Student: The target is a NIPSNAP domain-containing protein, and the site in question is a surface where helices and loops meet several strands.

The target sequence is: MSNAPVTCEVRYRLDPDRIEDFKAYAKIWIKLIERHGGRHHGYFIPRERPTGIGISFPGVGEDGAGDIAIALFTFPDDEAYLTYREKVANDPDGIEANARFGKQPPFLGYERVFLQPLPTRD

The starting design, a 68-residue minibinder, is: SDEDYERFREEAFDEAVEIARSAKNAREGKRRLRAMVAERHRRNPKITPEQAERVVEENIDAFFGPPP

In silico complex, binder last:
């Protein structure tokens, strides 16, 4: 079990017809993560690509899919993250969110990666 | 039949929502959910044991599964 901070990126593939439901889902999970010891960096939903921009590093870079949303949050270490997952399962607001969204989640799929924060200064 | 299974599944889901909202904790919720499906299965013998277990698993995953 690591002592390093745990940053988690959850990458969701969205149904464009369910964006308002996804926003409601996101508001709930920001509160739940912060209630249980995490720092939520925000949810980011699809937007149109700005016009007139190029791709850096030709042949290596590309624009990603247009239906991706991202949530990004950090816990102080593995123990804090695992504690959050245990406690949120018994949080009445988490249970209510699952009752609201459980059979028809407001996303078509998701994947998750774990990252280590890179200091921006020092 | 497929129609009997779908009706069983939908009715069980509707009651499971209420169980999840009223449960004191996940352990109680899961216990009540299993008991609810078992009772509905007893009342509908056209449903196979395998179908009933699938409905239990689907509802546990939906209402008490881990967050993303």
């Amino acid at each position: 079990m690591s002592n390093a901070p745990v940053t988690c990126e959850v990458r969701y593939r969205l149904d464009p017809d369910r964006i308002e439901d996804f926003k409601a889902y996101a508001k709930i999970w920001i509160k739940l993560i912060e209630r249980h010891g995490g720092r939520h960096h925000g949810y980011f939903i699809p937007r149109e690509r700005p016009t007139g921009i190029g791709i850096s590093f030709p042949g290596v870079g590309e624009d990603g899919a247009g239906d991706i949303a991202i949530a990004l949050f950090t816990f102080p270490d593995d123990e804090a993250y695992l504690t959050y997952r245990e406690k949120v399962a018994n949080d009445p607001d988490g249970i209510e969110a699952n009752a609201r969204f459980g059979k028809q989640p407001p996303f078509l799929g998701y994947e998750r990666v774990f990252l280590q924060p890179l200091p921006t200064r020092d | 039949s497929d129609e009997d299974y779908e009706r069983f599944r939908e009715e069980a889901f509707d009651e499971a929502v209420e169980i999840a909202r009223s449960a004191k904790n996940a352990r109680e919720g899961k216990r009540r959910l299993r008991a609810m499906v078992a009772e509905r299965h007893r009342r509908n013998p056209k449903i196979t044991p395998e179908q009933a277990e699938r409905v239990v698993e689907e509802n546990i995953d939906a209402f008490f599964g881990p967050p993303p």

Tutor: Every structure and binding outcome here is a prediction, with no experimental measurement behind it. The starting design has no reliable placement on the target. Each trial is made from, and compared with, the best design so far, which we call the working design.

Student: Is the binder worse after P66G/P68W, in its C-terminal loop?

Tutor: No, it is predicted to bind better, and this becomes the working design. It now has a defined pose, with the G66 backbone hydrogen-bonding to target R85 and R112. W68 nestles against target W29, R85, V88 and N98, hydrogen-bonding to N98 and, through its backbone, to R85. A large aromatic anchor on a flexible glycine plausibly suits this pocket, though the trial cannot separate their contributions.

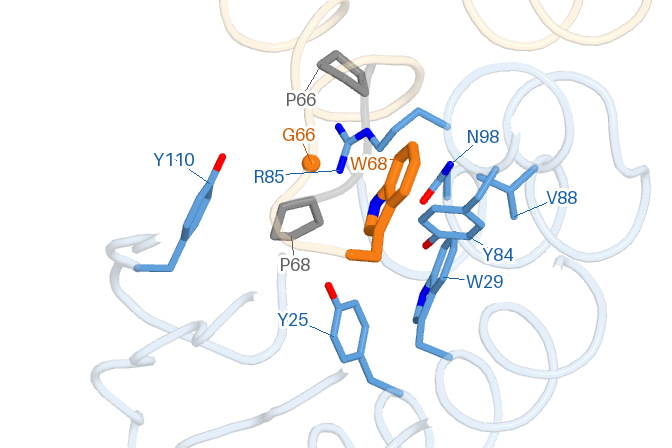
P66G/P68W near target W29, R85, V88 and N98, with old side chains gray, new ones orange and target residues blue. Throughout, dashed lines are the polar contacts of just the one model drawn; the text counts only contacts that most of the models share.

Student: How's binding affected by F63P, in the third helix?

Tutor: Negatively, in the prediction. F63 rests on target N98 and A99, whereas proline only grazes I95 and N98. The pose shifts: binder A26 gains contacts with target A89 and N90, but G66 loses its hydrogen bond to target R112. Proline probably both removes useful bulk and strains the helix, so F63 stays.

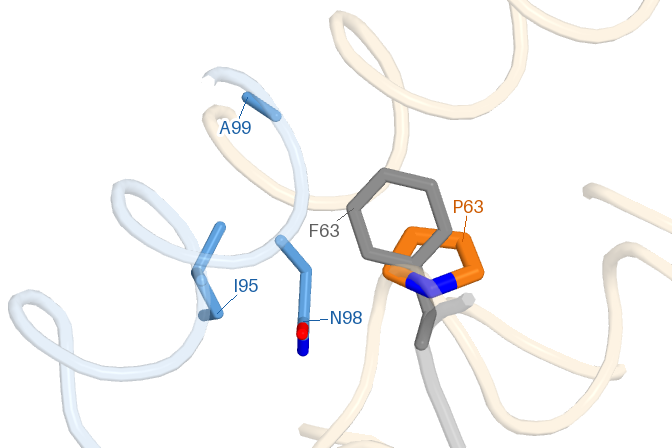
F63P beside target I95, N98 and A99.

Student: Could F13P, in the first helix, weaken the interaction?

Tutor: Yes, it is expected to weaken it greatly. F13 lies against target A99, G102 and K103, and with proline there is no convincing pose. Losing the ring and disrupting the helix are both plausible causes.

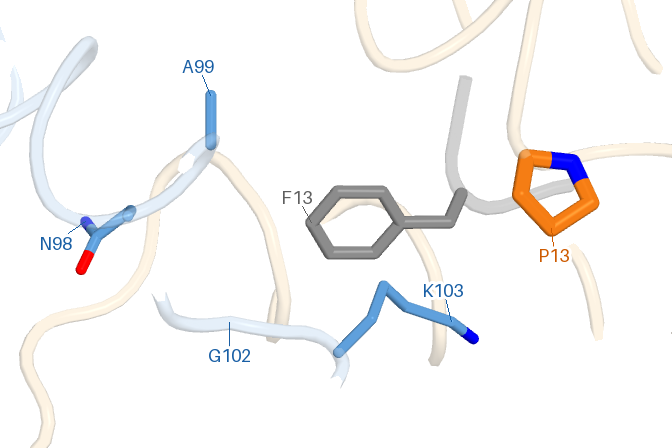
F13P beside target A99, G102 and K103.

Student: Is binding preserved with P67D, in the terminal loop?

Tutor: No, predicted binding is sharply reduced. P67 sits on V10, Y12 and Y110 of the target's strands, while the variant cannot be placed reliably. This largely hydrophobic patch probably offers a carboxylate little in return for shedding its water.

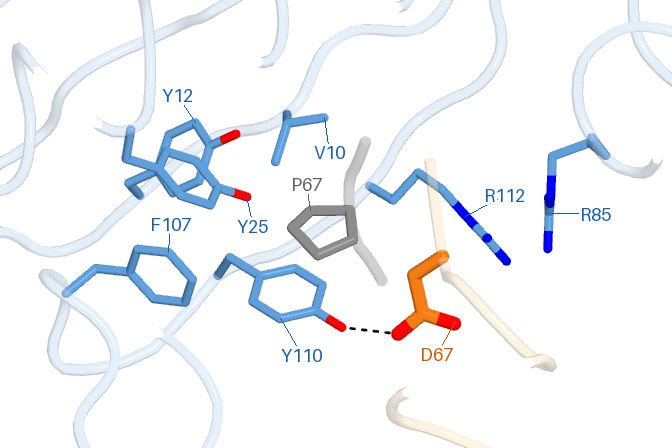
P67D near target V10, Y12 and Y110.

Student: How would you characterise the impact of R21L/F63T/P67D on the bound state?

Tutor: The modelled bound state is strongly destabilised, with no dependable pose. These substitutions remove the first-helix arginine that pairs with target E96, along with the F63 and P67 rings. P67D is very damaging alone, so the cost of the other two is unclear here.

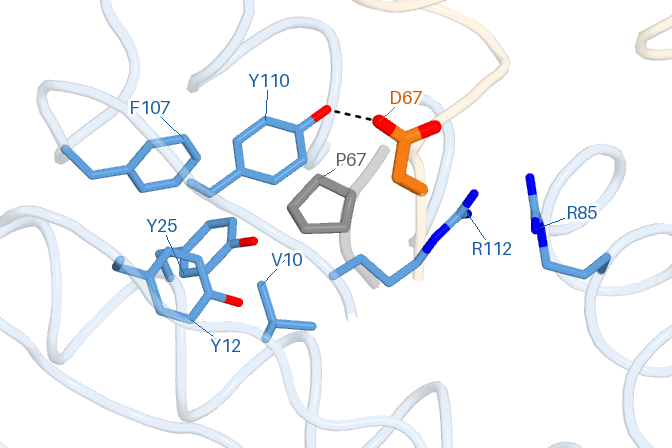
P67D, from R21L/F63T/P67D, near target V10, Y12 and Y110.

Student: Would N25H, in the loop after the first helix, be worth keeping?

Tutor: Not especially; predicted binding barely changes, and N25 stays. Asparagine brushes target E86 and N90, and histidine brushes only N90, so neither seems to contribute much.

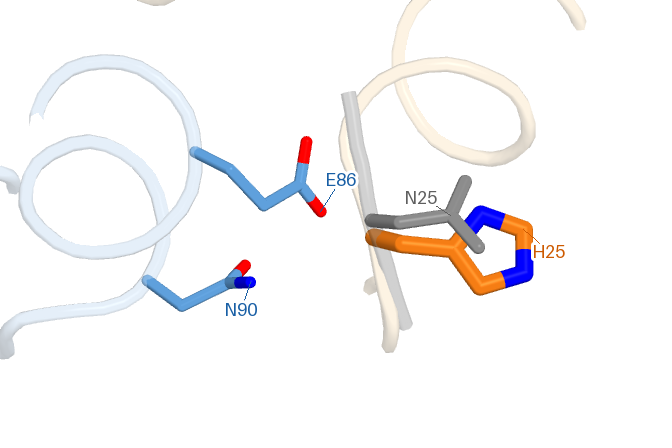
N25H near target E86 and N90.

Student: Is the binder worse after W68Y, at its C-terminus?

Tutor: Yes, it is predicted to bind far worse. Tryptophan fills the space among target W29, R85, V88 and N98, but tyrosine yields no trustworthy pose. Being aromatic is apparently not enough; the indole's size and its hydrogen bond to N98 may both matter.

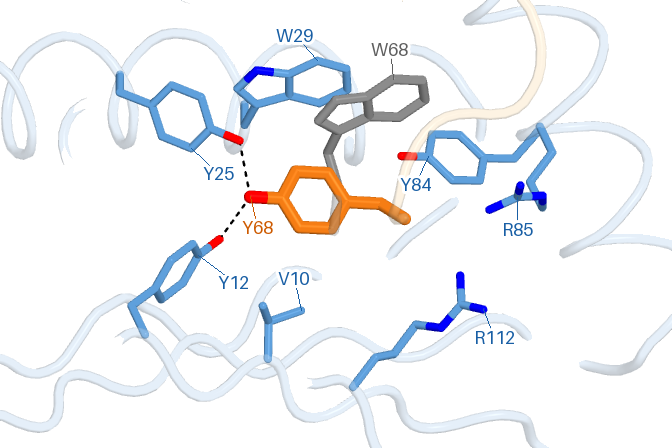
W68Y near target W29, Y84 and R85.

Student: How's binding affected by G66Y, in that same terminal loop?

Tutor: Very negatively, by prediction. G66 presents its backbone to target R85 and R112, and the variant finds no settled placement. The loop may need a conformation that glycine adopts easily, or it may lack room for a ring.

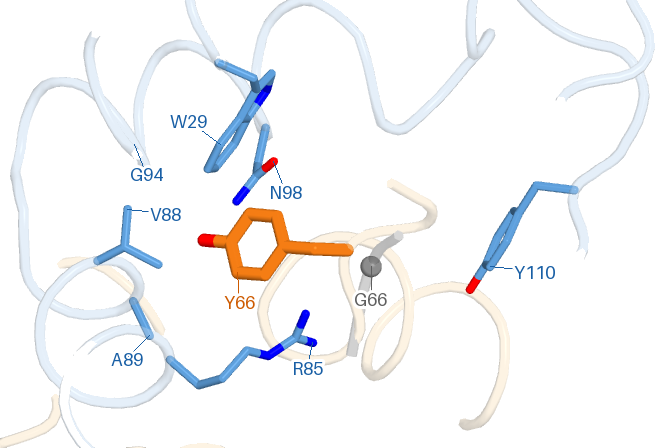
G66Y laid onto the earlier design's pose, near target W29, R85, V88 and N98.

Student: Could E10T/F13Y/A23L, in the first helix and following loop, weaken the interaction?

Tutor: Yes, a large weakening is predicted, with no clear pose. Beforehand, E10 only skims target K103 and A23 skims target N90, while F13 is packed against the target. Adding a hydroxyl to that ring could be costly, but none of the three is isolated.

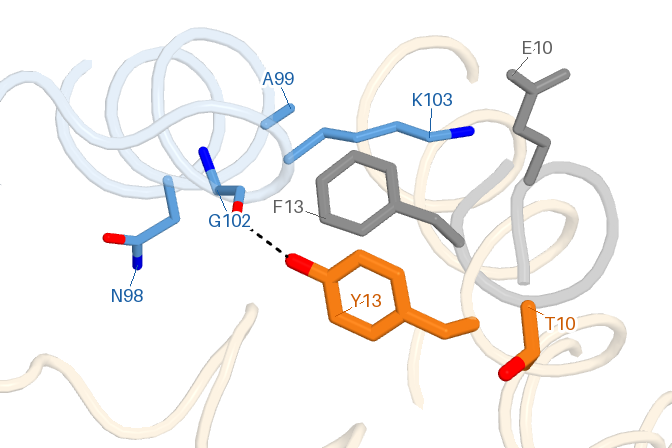
E10T and F13Y near target A99, G102 and K103.

Student: Is binding preserved in the E10K variant?

Tutor: No, computed binding falls steeply and the pose becomes uncertain. E10's light contact with target K103 hardly explains so large an effect, although repulsion between the two lysines is a reasonable guess.

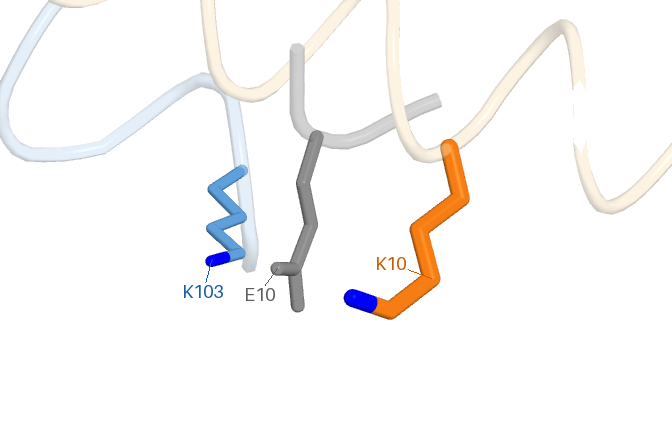
E10K beside target K103.

Student: What is the impact of A62V, in the third helix, on the bound state?

Tutor: The modelled bound state is stabilised, and V62 joins the working design. It keeps alanine's backbone hydrogen bond to target N98 and adds packing against N98 and G102. The extra methyl groups probably fill a small gap beside that target helix.

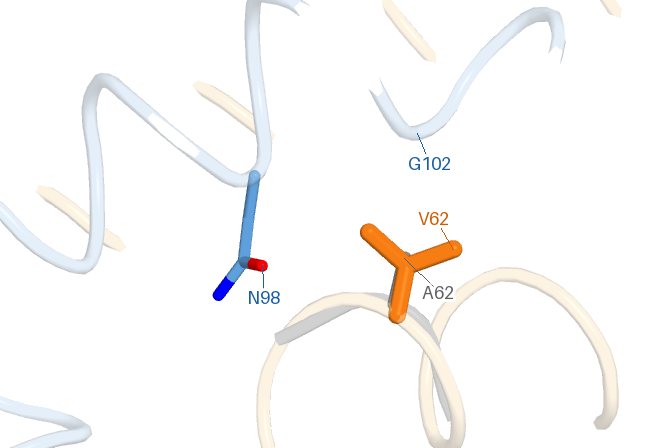
A62V beside target N98 and G102.

Student: If A26S, in the second helix, were adopted, would it be worth keeping?

Tutor: Yes, predicted binding improves, so it is kept. Alanine has no consistent target contact, whereas serine hydrogen-bonds to target E86 through both backbone and side chain. A small hydroxyl seems well suited to this polar patch.

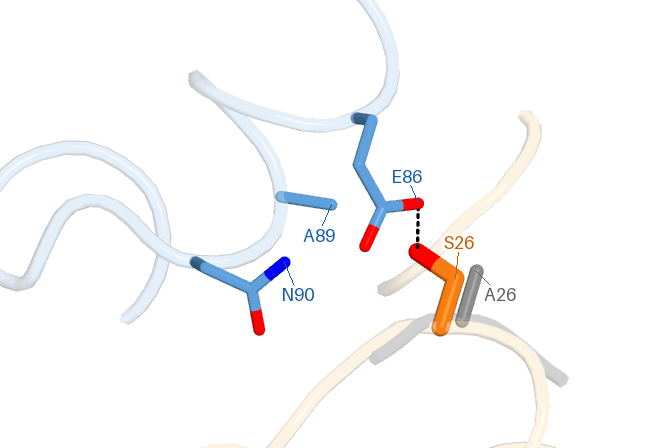
A26S near target E86, A89 and N90.

Student: Is the binder worse than the working design after F64Y, in the third helix?

Tutor: No, it is expected to bind better, and Y64 is carried forward. F64 only brushes target R85 and A89, while Y64 makes a backbone hydrogen bond to R85. Binder S26 also gains a hydrogen bond to target N90, though F63 leaves target A99. The new hydroxyl has no evident target partner, so the benefit may come from subtle repositioning.

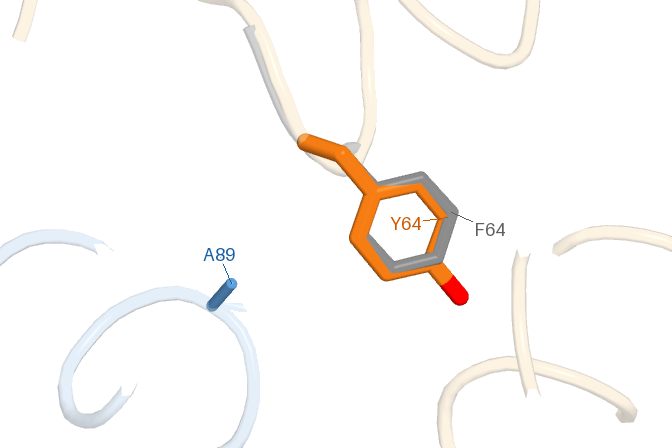
F64Y beside target A89.

Student: How's binding affected by E10N, in the first helix?

Tutor: It isn't, really, in the prediction, so the working design keeps E10. Asparagine sits more closely against target K103, and W68 picks up target A89, to no clear benefit. Tolerance of a neutral residue fits the idea that lysine's problem is its charge.

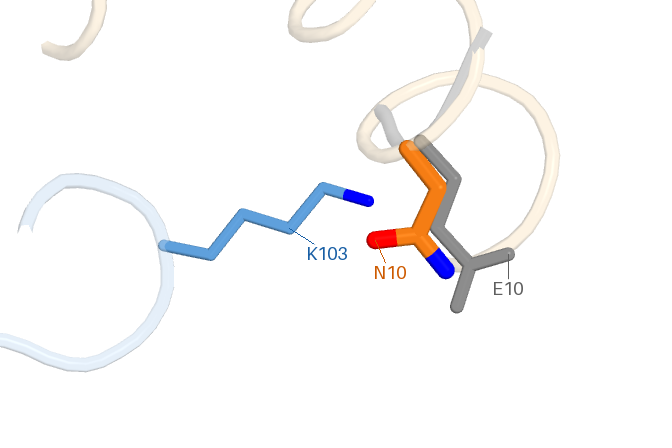
E10N beside target K103.

Student: Could F63M weaken the interaction?

Tutor: Yes, it is predicted to weaken it severely. Methionine still meets target N98, as phenylalanine does, but contacts elsewhere rearrange. Binder F13 loses target A99, V62 loses its packing with N98, and S26 loses its backbone bond to target E86. New contacts, such as W68 with target Y110, apparently do not compensate. The rigid ring may help position its neighbours.

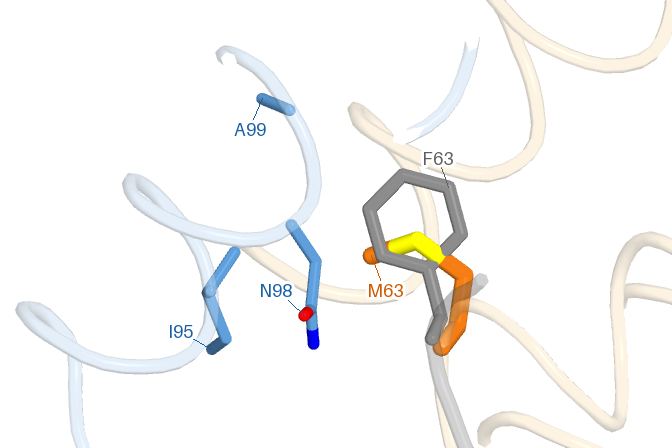
F63M beside target I95, N98 and A99.

Student: Is binding preserved with R21E, in the first helix?

Tutor: No, it is greatly reduced in the prediction. R21 forms a salt bridge with target E96, whereas glutamate merely grazes target I95. Reversing the charge probably turns attraction into repulsion, and binder F13 also slips off target G102.

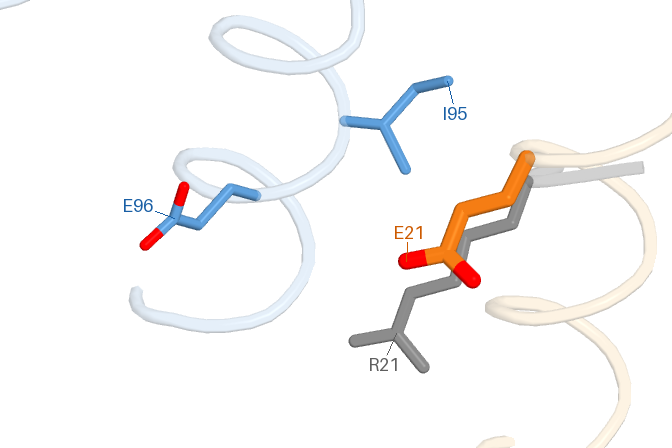
R21E beside target I95 and E96.

Student: How would you characterise the impact of E10N/D61E/G65D on the bound state?

Tutor: The computed bound state is stabilised, and all three enter the working design. Each replaces a glancing contact. N10 rests against target K103; E61, in the third helix, reaches target Y110 to pack and hydrogen-bond; and D65, in the terminal loop, forms a salt bridge with target R85. In exchange, Y64 loses its bond to R85 and P67 loses target V10. Since E10N alone changes little, the gain probably involves D61E, G65D or both.

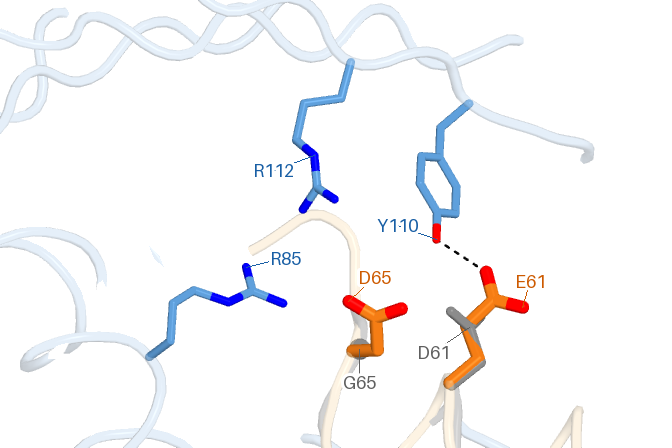
D61E and G65D near target R85, Y110 and R112.

Student: Would P67F be worth keeping?

Tutor: No, predicted binding declines steeply. Proline lies on target Y12 and Y110, but phenylalanine moves to W29, R85, V88 and A89, taking over the tryptophan's pocket. W68 is displaced onto target V10 and Y12, while S26 and E61 lose their hydrogen bonds to target E86 and Y110 respectively. Together with P67D, this suggests that compact, rigid proline keeps the loop in register.

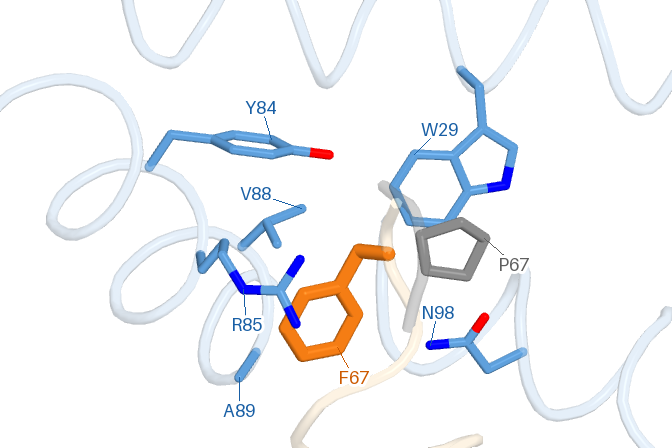
P67F, with the old binder laid onto the new pose, near target W29, R85, V88 and A89.

Student: Which design is best overall?

Tutor: The one carrying E10N/A26S/D61E/A62V/F64Y/G65D/P66G/P68W. It is predicted to bind far better than the start, with a confidently modelled interface.

Its sequence is: SDEDYERFRNEAFDEAVEIARSAKNSREGKRRLRAMVAERHRRNPKITPEQAERVVEENIEVFYDGPW

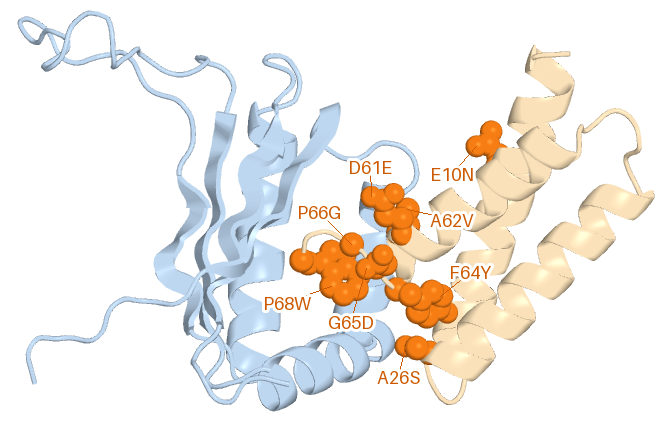
The whole final complex, with the target pale blue, the binder pale orange and side chains that differ from the start as orange spheres.

Student: What does this target want from a binder?

Tutor: The predictions favor a terminal loop with glycine at 66 for backbone bonds to target R85 and R112, proline at 67 against target Y12 and Y110, and tryptophan at 68 in the pocket beside target W29. Along the target surface from N98 to K103, they favor phenylalanines at binder positions 13 and 63 and valine at 62.

Around that core, they favor matched polar partners: R21 for target E96, and S26 for target E86 and N90. Tyrosine is preferred to phenylalanine at 64, while E61 facing target Y110 and D65 facing target R85 are supported only in combination. They disfavor proline at 13 or 63, methionine at 63, lysine at 10, glutamate at 21, a bulky ring at 66 or 67, aspartate at 67, and tyrosine in place of W68.